Engineer: The target is 4a-hydroxytetrahydrobiopterin dehydratase: MPGATKLTTQQVATMIASRTPKWTQVGAAEKISRNFKFRNFNEAFGFMTRVALYAEKADHHPNWYNVYNKVDVELSTHDAGGVTEKDFSLAEKMDKIAETMGQ

The starting antibody Fv, numbered sequentially along each chain, is: VH: QVQLVQSGAEVKKPGASVKVSCKASGYTFTSYRMHWVRQAPGQGLEWMGYIRPKSGDTKYNEKFRGKATMTSDTSASTAYMELSSLRSDDTAVYYCARFNSMIMGLDYWGQGTTVTVSS VL: DIVMTQSPSTLSASVGDRVTITCKASQDILDELAWYQQKPGKAPKLLISDADKLASGVPSRFSGSGSGTEFTLTISSLQPDDFATYFCQQNLLDPWTFGQGTKLEIK

The two are predicted to dock like this:
């Protein structure tokens, strides 16, 4: 199935290096993660809101946790049992949105 | 190899309805949204909405709510759009287009179906 | 609704020219913008997505840039095959909306 194929540990490492270097592989291609820190709650929630618009269009939603100015994110594709292209596309978008907000 | 083939041109009188088909091949039909876009003569493009073939869920541009009805038949890999209570300003070319969420674009389009409404 | 305004409406140019088409959004759309090319009697063709990502099979003379409310499509060296109408489209918020189009004509 296009876009839902689990990547190998090596493929994940390669994609992190080339596309999302601020993210970390968790387990053997089980998840990728990044923790974001913003100036305050309003900016953290604004980041989450902007990401939400993209996530709904992509039909792919983050597993995330917010306390005040921190947003801790883990991405994986449940139906594939690990990390897929969908996770990297979402991670790239999160990085781009955060960058526009000074991260 | 991805191909969307639409039904042929239609000429209708005001008040009638029309159902346009869009048959998909070369990919997994249920994995992609199907969007509908119209283009009136000499005009630009106008987004009408989409259907998710897997679930049957639809989203309409409010301008076309009640005018257009989008459905699909997953066993035939075919999307449909029915236009009801046709008026002369419904005259347009109607396109189906596949939305690819990995690239965020309408990456394959049908050839278009011309619907002409005249009295 | 997010209004997409293209300029110019019509552009006359010669083969080999560098051309730029602009698209302005009525509100911040981040980078959620696509460009489509349409030739007479044909369906539109995706050129660029996410403001600057070239679609598969599209010649490298096409490029896109911008974010927020202002975006550009550039053709670095115009070819005969490029005479067409170009549309920008935002896909951040429903309803998705297209610009009114820019017709690129041979000079």
């Amino acid at each position: 199935m296009p876009g839902a194929t689990k990547l190998t540990t090596q493929q994940v490492a390669t994609m992190i290096a080339s596309r999302t270097p601020k993210w970390t592989q968790v387990g053997a291609a089980e998840k990728i993660s990044r923790n974001f820190k913003f100036r305050n709650f309003n900016e953290a929630f604004g980041f989450m809101t902007r990401v939400a618009l993209y996530a709904e269009k992509a039909d792919h939603h983050p597993n995330w946790y917010n306390v005040y100015n921190k947003v801790d994110v883990e991405l994986s594709t449940h139906d594939a049992g690990g990390v897929t292209e969908k996770d990297f596309s979402l991670a790239e978008k999160m990085d781009k949105i955060a960058e526009t907000m000074g991260q | 190899q991805v191909q969307l083939v639409q039904s042929g041109a239609e000429v209708k009188k005001p008040g009638a309805s029309v159902k346009v088909s869009c048959k998909a091949s070369g990919y997994t039909f249920t994995s992609y949204r199907m969007h509908w876009v119209r283009q009136a003569p000499g005009q630009g493009l106008e987004w009408m909405g989409y259907i998710r073939p897997k679930s049957g869920d639809t989203k309409y541009n409010e301008k076309f709510r009640g005018k257009a009805t989008m459905t699909s038949d997953t066993s035939a890999s075919t999307a449909y759009m029915e236009l009801s209570s046709l008026r002369s300003d419904d005259t347009a070319v109607y396109y189906c287009a596949r939305f690819n969420s990995m690239i965020m674009g309408l990456d394959y389009w049908g050839q278009g179906t011309t619907v002409t409404v005249s009295s | 609704d997010i209004v997409m305004t293209q300029s110019p409406s019509t552009l006359s140019a010669s083969v080999g020219d560098r051309v730029t088409i602009t698209c302005k959004a009525s509100q911040d759309i981040l980078d959620e913008l696509a460009w489509y090319q349409q030739k007479p009697g044909k369906a539109p063709k995706l050129l660029i997505s996410d403001a600057d990502k070239l679609a598969s099979g599209v010649p490298s003379r096409f490029s896109g840039s911008g974010s927020g409310t202002e975006f550009t499509l550039t053709i670095s060296s115009l070819q005969p095959d490029d005479f067409a109408t170009y549309f920008c489209q935002q896909n951040l918020l429903d309803p998705w909306t297209f610009g009114q189009g820019t017709k690129l004509e041979i000079k």

Analyst: All structures and binding effects here are predictions from modelled interfaces, not measurements.

Engineer: Light-chain E32 forms salt bridges with target K57 and K93, and light-chain L92 rests against target L53. What does E32F/L92Y do to affinity?

Analyst: It lowers predicted affinity, so the starting design remains the template. No reliable binding pose emerges. Losing the acid between two lysines is a plausible cause, but this mutant cannot separate the swaps.

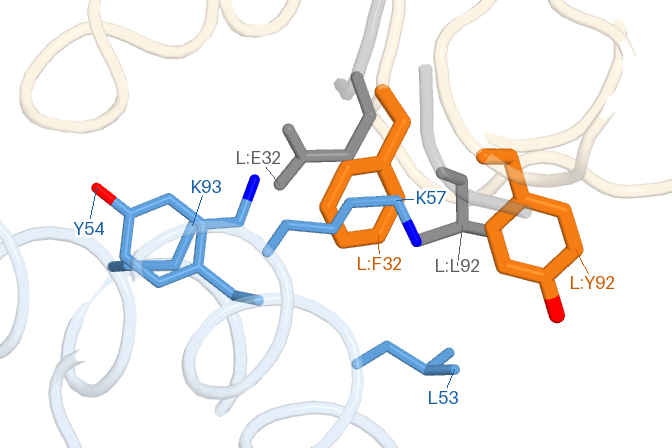
Light-chain E32F/L92Y, with old side chains gray, new ones orange, and target L53, Y54, K57 and K93 blue. Dashes in these pictures mark polar contacts in a single prediction; the description keeps to bonds found in a majority of the models.

Engineer: Light-chain L30 lies against target R50 and I97, and light-chain L92 against target L53. Would L30R/L92E bind better or worse than the template?

Analyst: Neither; the prediction is about the same, and the template stays. R30 hydrogen-bonds to the target R50 backbone, while E92 only grazes target L53 and K57. Against K57, heavy-chain R33 gains packing as heavy-chain F99 and light-chain W96 lose it. Gains and losses may cancel.

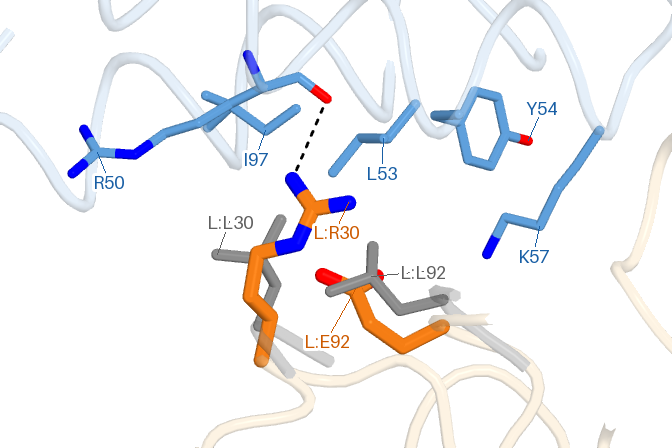
Light-chain L30R/L92E beside target R50, L53, Y54, K57 and I97.

Engineer: Is light-chain L92Y alone, replacing that leucine on target L53, likely to hurt the interaction?

Analyst: No, it is predicted to help, and it becomes the template. The tyrosine only brushes target R50, L53 and K57, which hardly explains the gain. The benefit may be indirect: heavy-chain R52 gains a hydrogen bond to the target E56 backbone, and light-chain E32 settles against target K93, although light-chain D31 loses its packing with target K96.

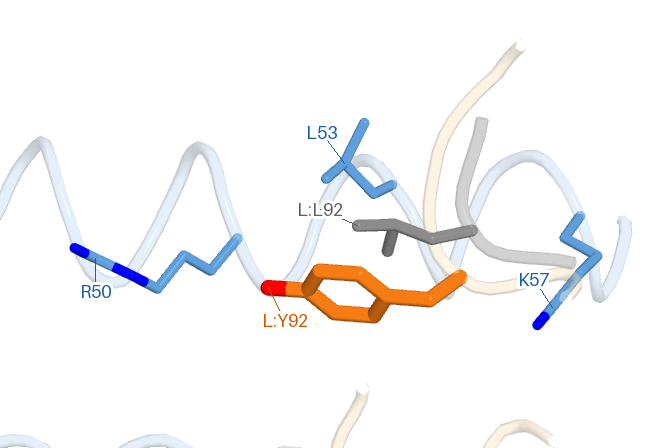
Light-chain L92Y beside target R50, L53 and K57.

Engineer: Heavy-chain Y32 sits against target P2, and heavy-chain F99 against target K57. How should Y32Q/F99S rank against the template?

Analyst: Far below it in predicted binding. Neither new residue holds a steady contact. Heavy-chain R33 gains a salt bridge to target D59, but light-chain N91 and W96 stop packing against K57. Removing the rings probably loosens the fit, though each swap's share is unclear.

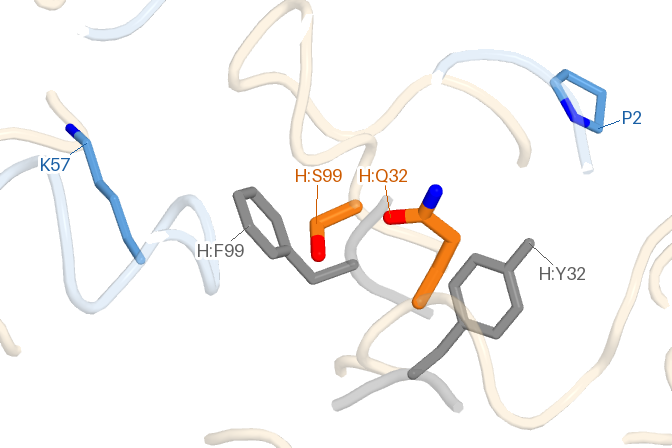
Heavy-chain Y32Q/F99S beside target P2 and K57.

Engineer: Heavy-chain S31, in CDR-H1, just reaches target P2. What does S31W do to affinity?

Analyst: It raises predicted affinity and is carried forward. The tryptophan lies against target M1 and P2. Its broad ring probably covers nonpolar surface on this loop that serine leaves exposed.

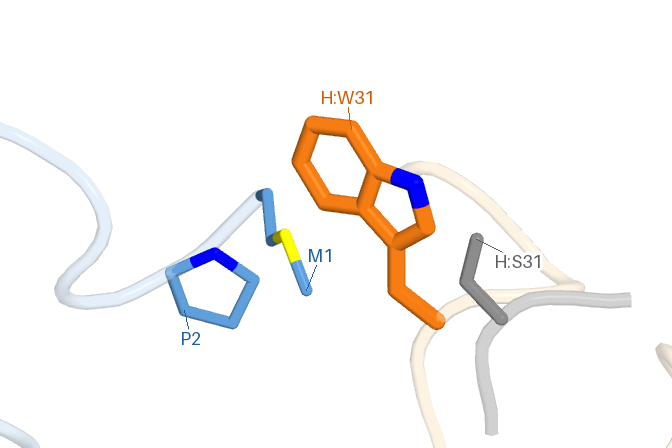
Heavy-chain S31W beside target M1 and P2.

Engineer: Heavy-chain R33 now grazes target E56 and K57, and light-chain L30 rests on target I97. Would heavy-chain R33Y with light-chain L30Y bind better or worse?

Analyst: Far worse, by prediction. Y33 meets target D59, and Y30 meets target R50. Other contacts appear, including a salt bridge from heavy-chain K54 to target D79, but heavy-chain R52, F99 and M104 lose contacts with target E56, K57 and A58, respectively. The pair may shift the antibody's hold on that helix.

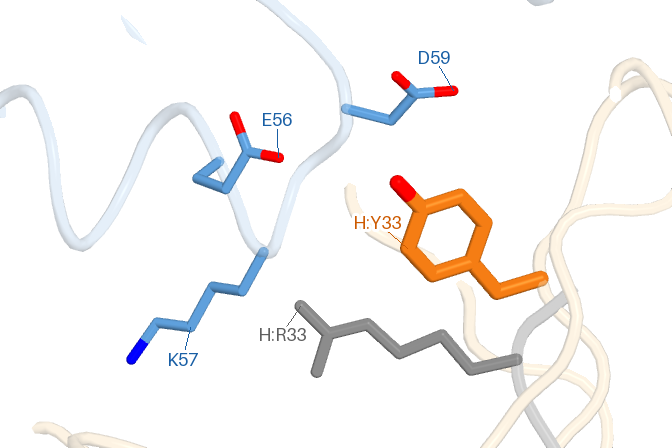
Heavy-chain R33Y beside target E56, K57 and D59.

Engineer: Heavy-chain W31 covers target M1 and P2. Is W31V likely to hurt?

Analyst: Yes, modelled binding weakens, so tryptophan stays. Valine keeps P2 but loses M1, suggesting that this position needs reach as well as nonpolar character.

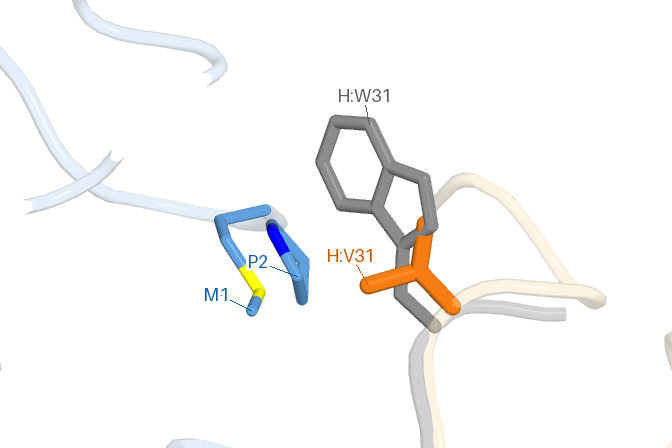
Heavy-chain W31V beside target M1 and P2.

Engineer: Heavy-chain R52, in CDR-H2, forms salt bridges with target E56 and D59 and hydrogen-bonds to the E56 backbone. How should R52E rank?

Analyst: Level with the template in predicted binding, so it is not adopted. The glutamate loses those bonds and puts a negative charge near D59. That would usually be costly, and the contacts do not explain the tolerance.

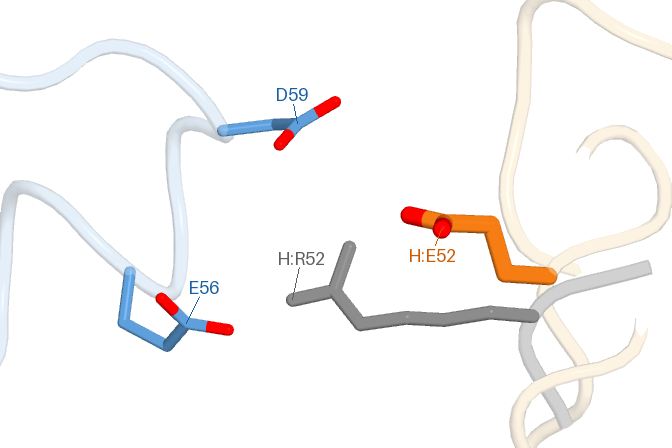
Heavy-chain R52E beside target E56 and D59.

Engineer: Heavy-chain W31 lies on target M1 and P2, while light-chain E32 pairs with target K57 and K93. What does heavy-chain W31L with light-chain E32I do to affinity?

Analyst: It sharply lowers predicted affinity and leaves no dependable pose to inspect. Either a smaller side chain at the loop or the missing charge beside the lysines could contribute.

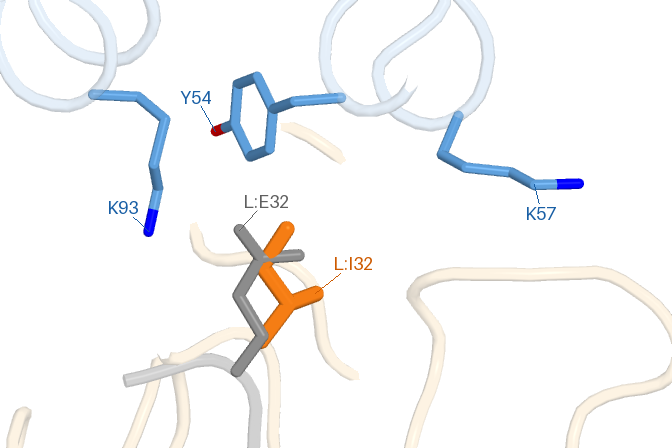
Light-chain E32I beside target Y54, K57 and K93.

Engineer: Heavy-chain R33 touches target E56 and K57 only lightly. Would R33W bind better or worse?

Analyst: Predicted binding is about the same, so arginine stays. Tryptophan presses against K57, but heavy-chain F99 loses its packing there, and heavy-chain R52 loses its hydrogen bond to the E56 backbone. It looks like an even trade.

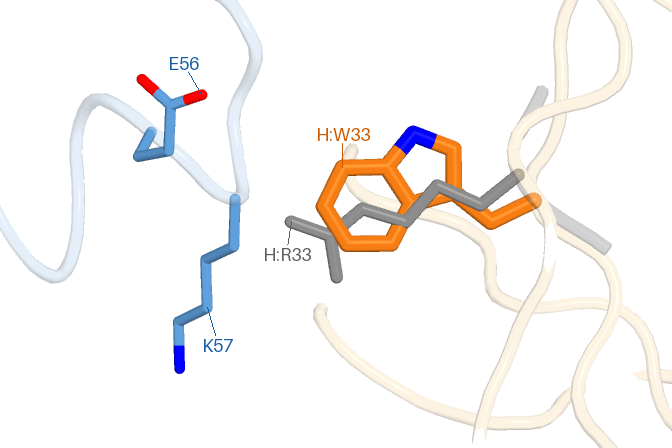
Heavy-chain R33W beside target E56 and K57.

Engineer: Is heavy-chain R33K/F99S likely to hurt, replacing that same arginine and the ring that rests on target K57?

Analyst: Yes, it is predicted to hurt badly. Heavy-chain K33 and light-chain Y92 gain hydrogen bonds to K57, but S99 makes no lasting contact. K57 also loses a hydrogen bond from light-chain N91 and packing from light-chain W96. Both mutants containing F99S fare much worse, which points to that swap without isolating it.

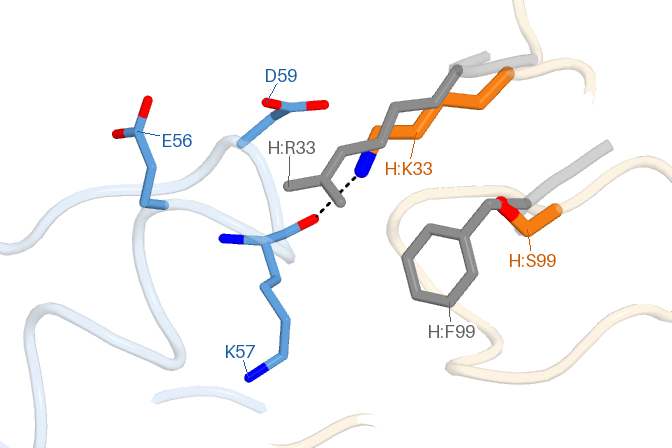
Heavy-chain R33K/F99S beside target E56, K57 and D59.

Engineer: Heavy-chain R52 pairs with target E56 and D59, and heavy-chain S101, in CDR-H3, sits against target A58. How should R52K/S101T rank?

Analyst: Above the template in predicted binding, so both swaps are kept. K52 retains the salt bridges without the backbone hydrogen bond, and T101 stays on A58. Heavy-chain R33 gains a salt bridge to D59, while heavy-chain M102 loses packing with target K86. Threonine's extra methyl may fit more snugly, or lysine may make room for R33; neither swap can be credited alone.

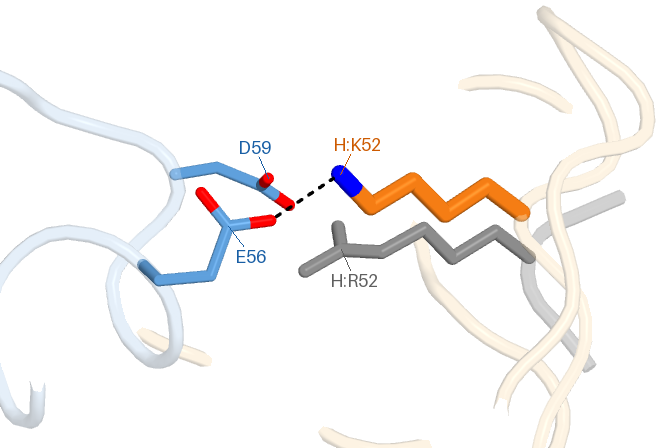
Heavy-chain R52K beside target E56 and D59.

Engineer: Heavy-chain F99 still lies against target K57. What does F99L do to affinity?

Analyst: It greatly lowers predicted affinity. Leucine scarcely reaches K57, light-chain N91 and W96 lose their packing there, and heavy-chain K52 loses its salt bridge to target E56. New bonds to target S89 and K93 apparently cannot compensate. The phenyl ring probably helps organize the pocket around K57 in a way leucine cannot.

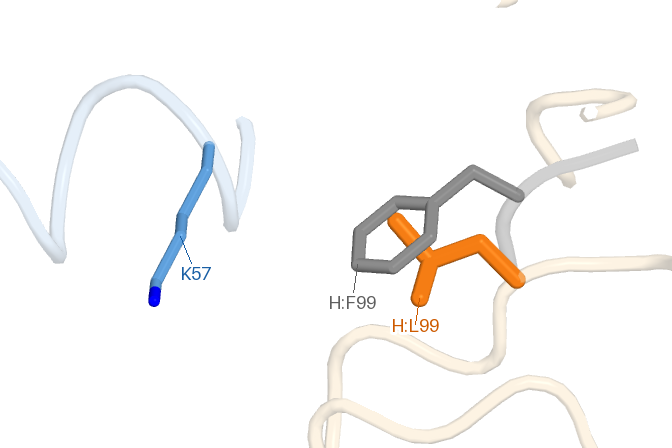
Heavy-chain F99L beside target K57.

Engineer: Light-chain E32, in CDR-L1, bridges target K57 and K93 and also packs against the latter. Would E32R bind better or worse?

Analyst: Far worse in the prediction, with no trustworthy pose. A positive charge between two lysines probably turns attraction into repulsion. A need for the acid also fits the mutants containing E32F and E32I.

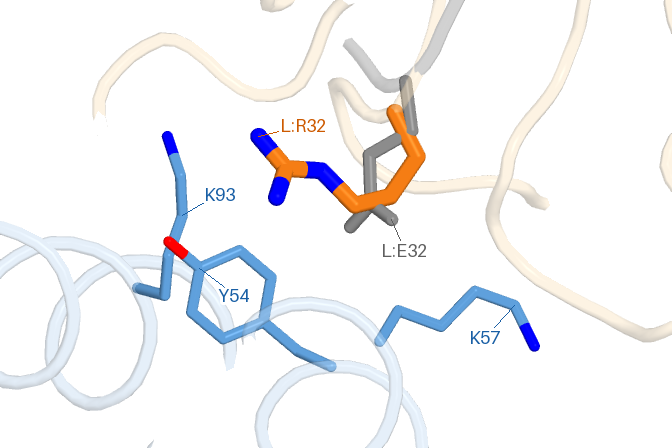
Light-chain E32R beside target Y54, K57 and K93.

Engineer: Light-chain Y92, in CDR-L3, now rests on target L53. Is Y92F likely to hurt?

Analyst: No, predicted binding holds steady, and tyrosine stays. Phenylalanine meets L53 too, suggesting that the hydroxyl adds little.

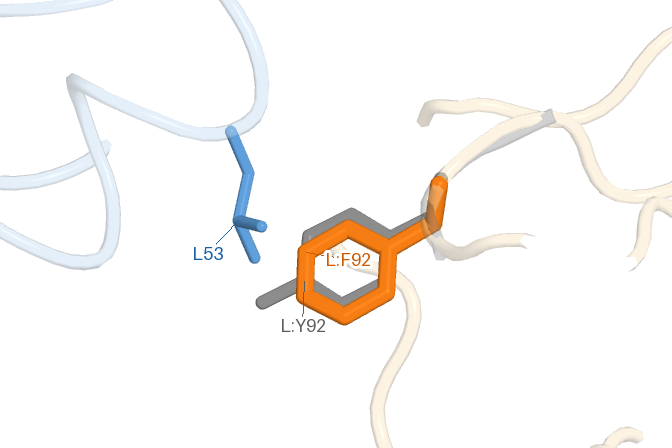
Light-chain Y92F beside target L53.

Engineer: Which design ranks best overall?

Analyst: The one carrying heavy-chain S31W/R52K/S101T and light-chain L92Y. It is predicted to bind far better than the start, with a confidently modelled interface: VH: QVQLVQSGAEVKKPGASVKVSCKASGYTFTWYRMHWVRQAPGQGLEWMGYIKPKSGDTKYNEKFRGKATMTSDTSASTAYMELSSLRSDDTAVYYCARFNTMIMGLDYWGQGTTVTVSS VL: DIVMTQSPSTLSASVGDRVTITCKASQDILDELAWYQQKPGKAPKLLISDADKLASGVPSRFSGSGSGTEFTLTISSLQPDDFATYFCQQNYLDPWTFGQGTKLEIK

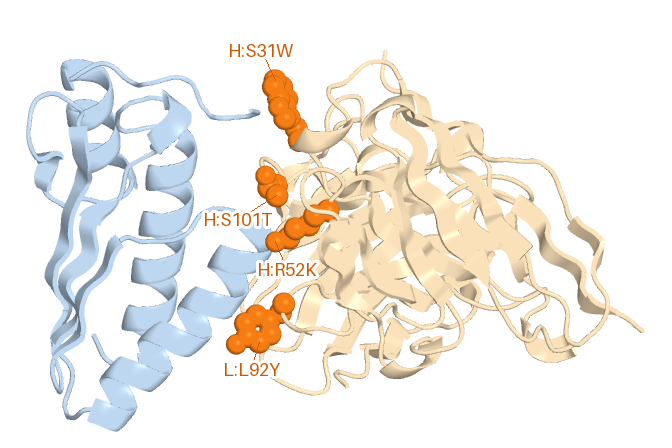
The final complex, with the target pale blue, the binder pale orange, and side chains that differ from the start as orange spheres.

Engineer: What does this target want from a binder?

Analyst: The predictions favor enclosing target K57 with aromatic rings at heavy-chain 99 and light-chain 96, hydrogen bonds from light-chain N91, and an acid at light-chain 32 that also reaches target K93. Heavy-chain M104 adds nonpolar packing, and light-chain D31 pairs with target K93 and K96. The roles of the antibody's N91, W96, M104 and D31 rest on contacts alone.

Around that core, they favor tryptophan at heavy-chain 31 over target M1 and P2, tyrosine or phenylalanine at light-chain 92 beside target L53, and heavy-chain K52 together with T101, although positive charge at 52 appears dispensable. They disfavor shrinking heavy-chain F99 or W31, removing or reversing the charge of light-chain E32, and combining tyrosines at heavy-chain 33 and light-chain 30.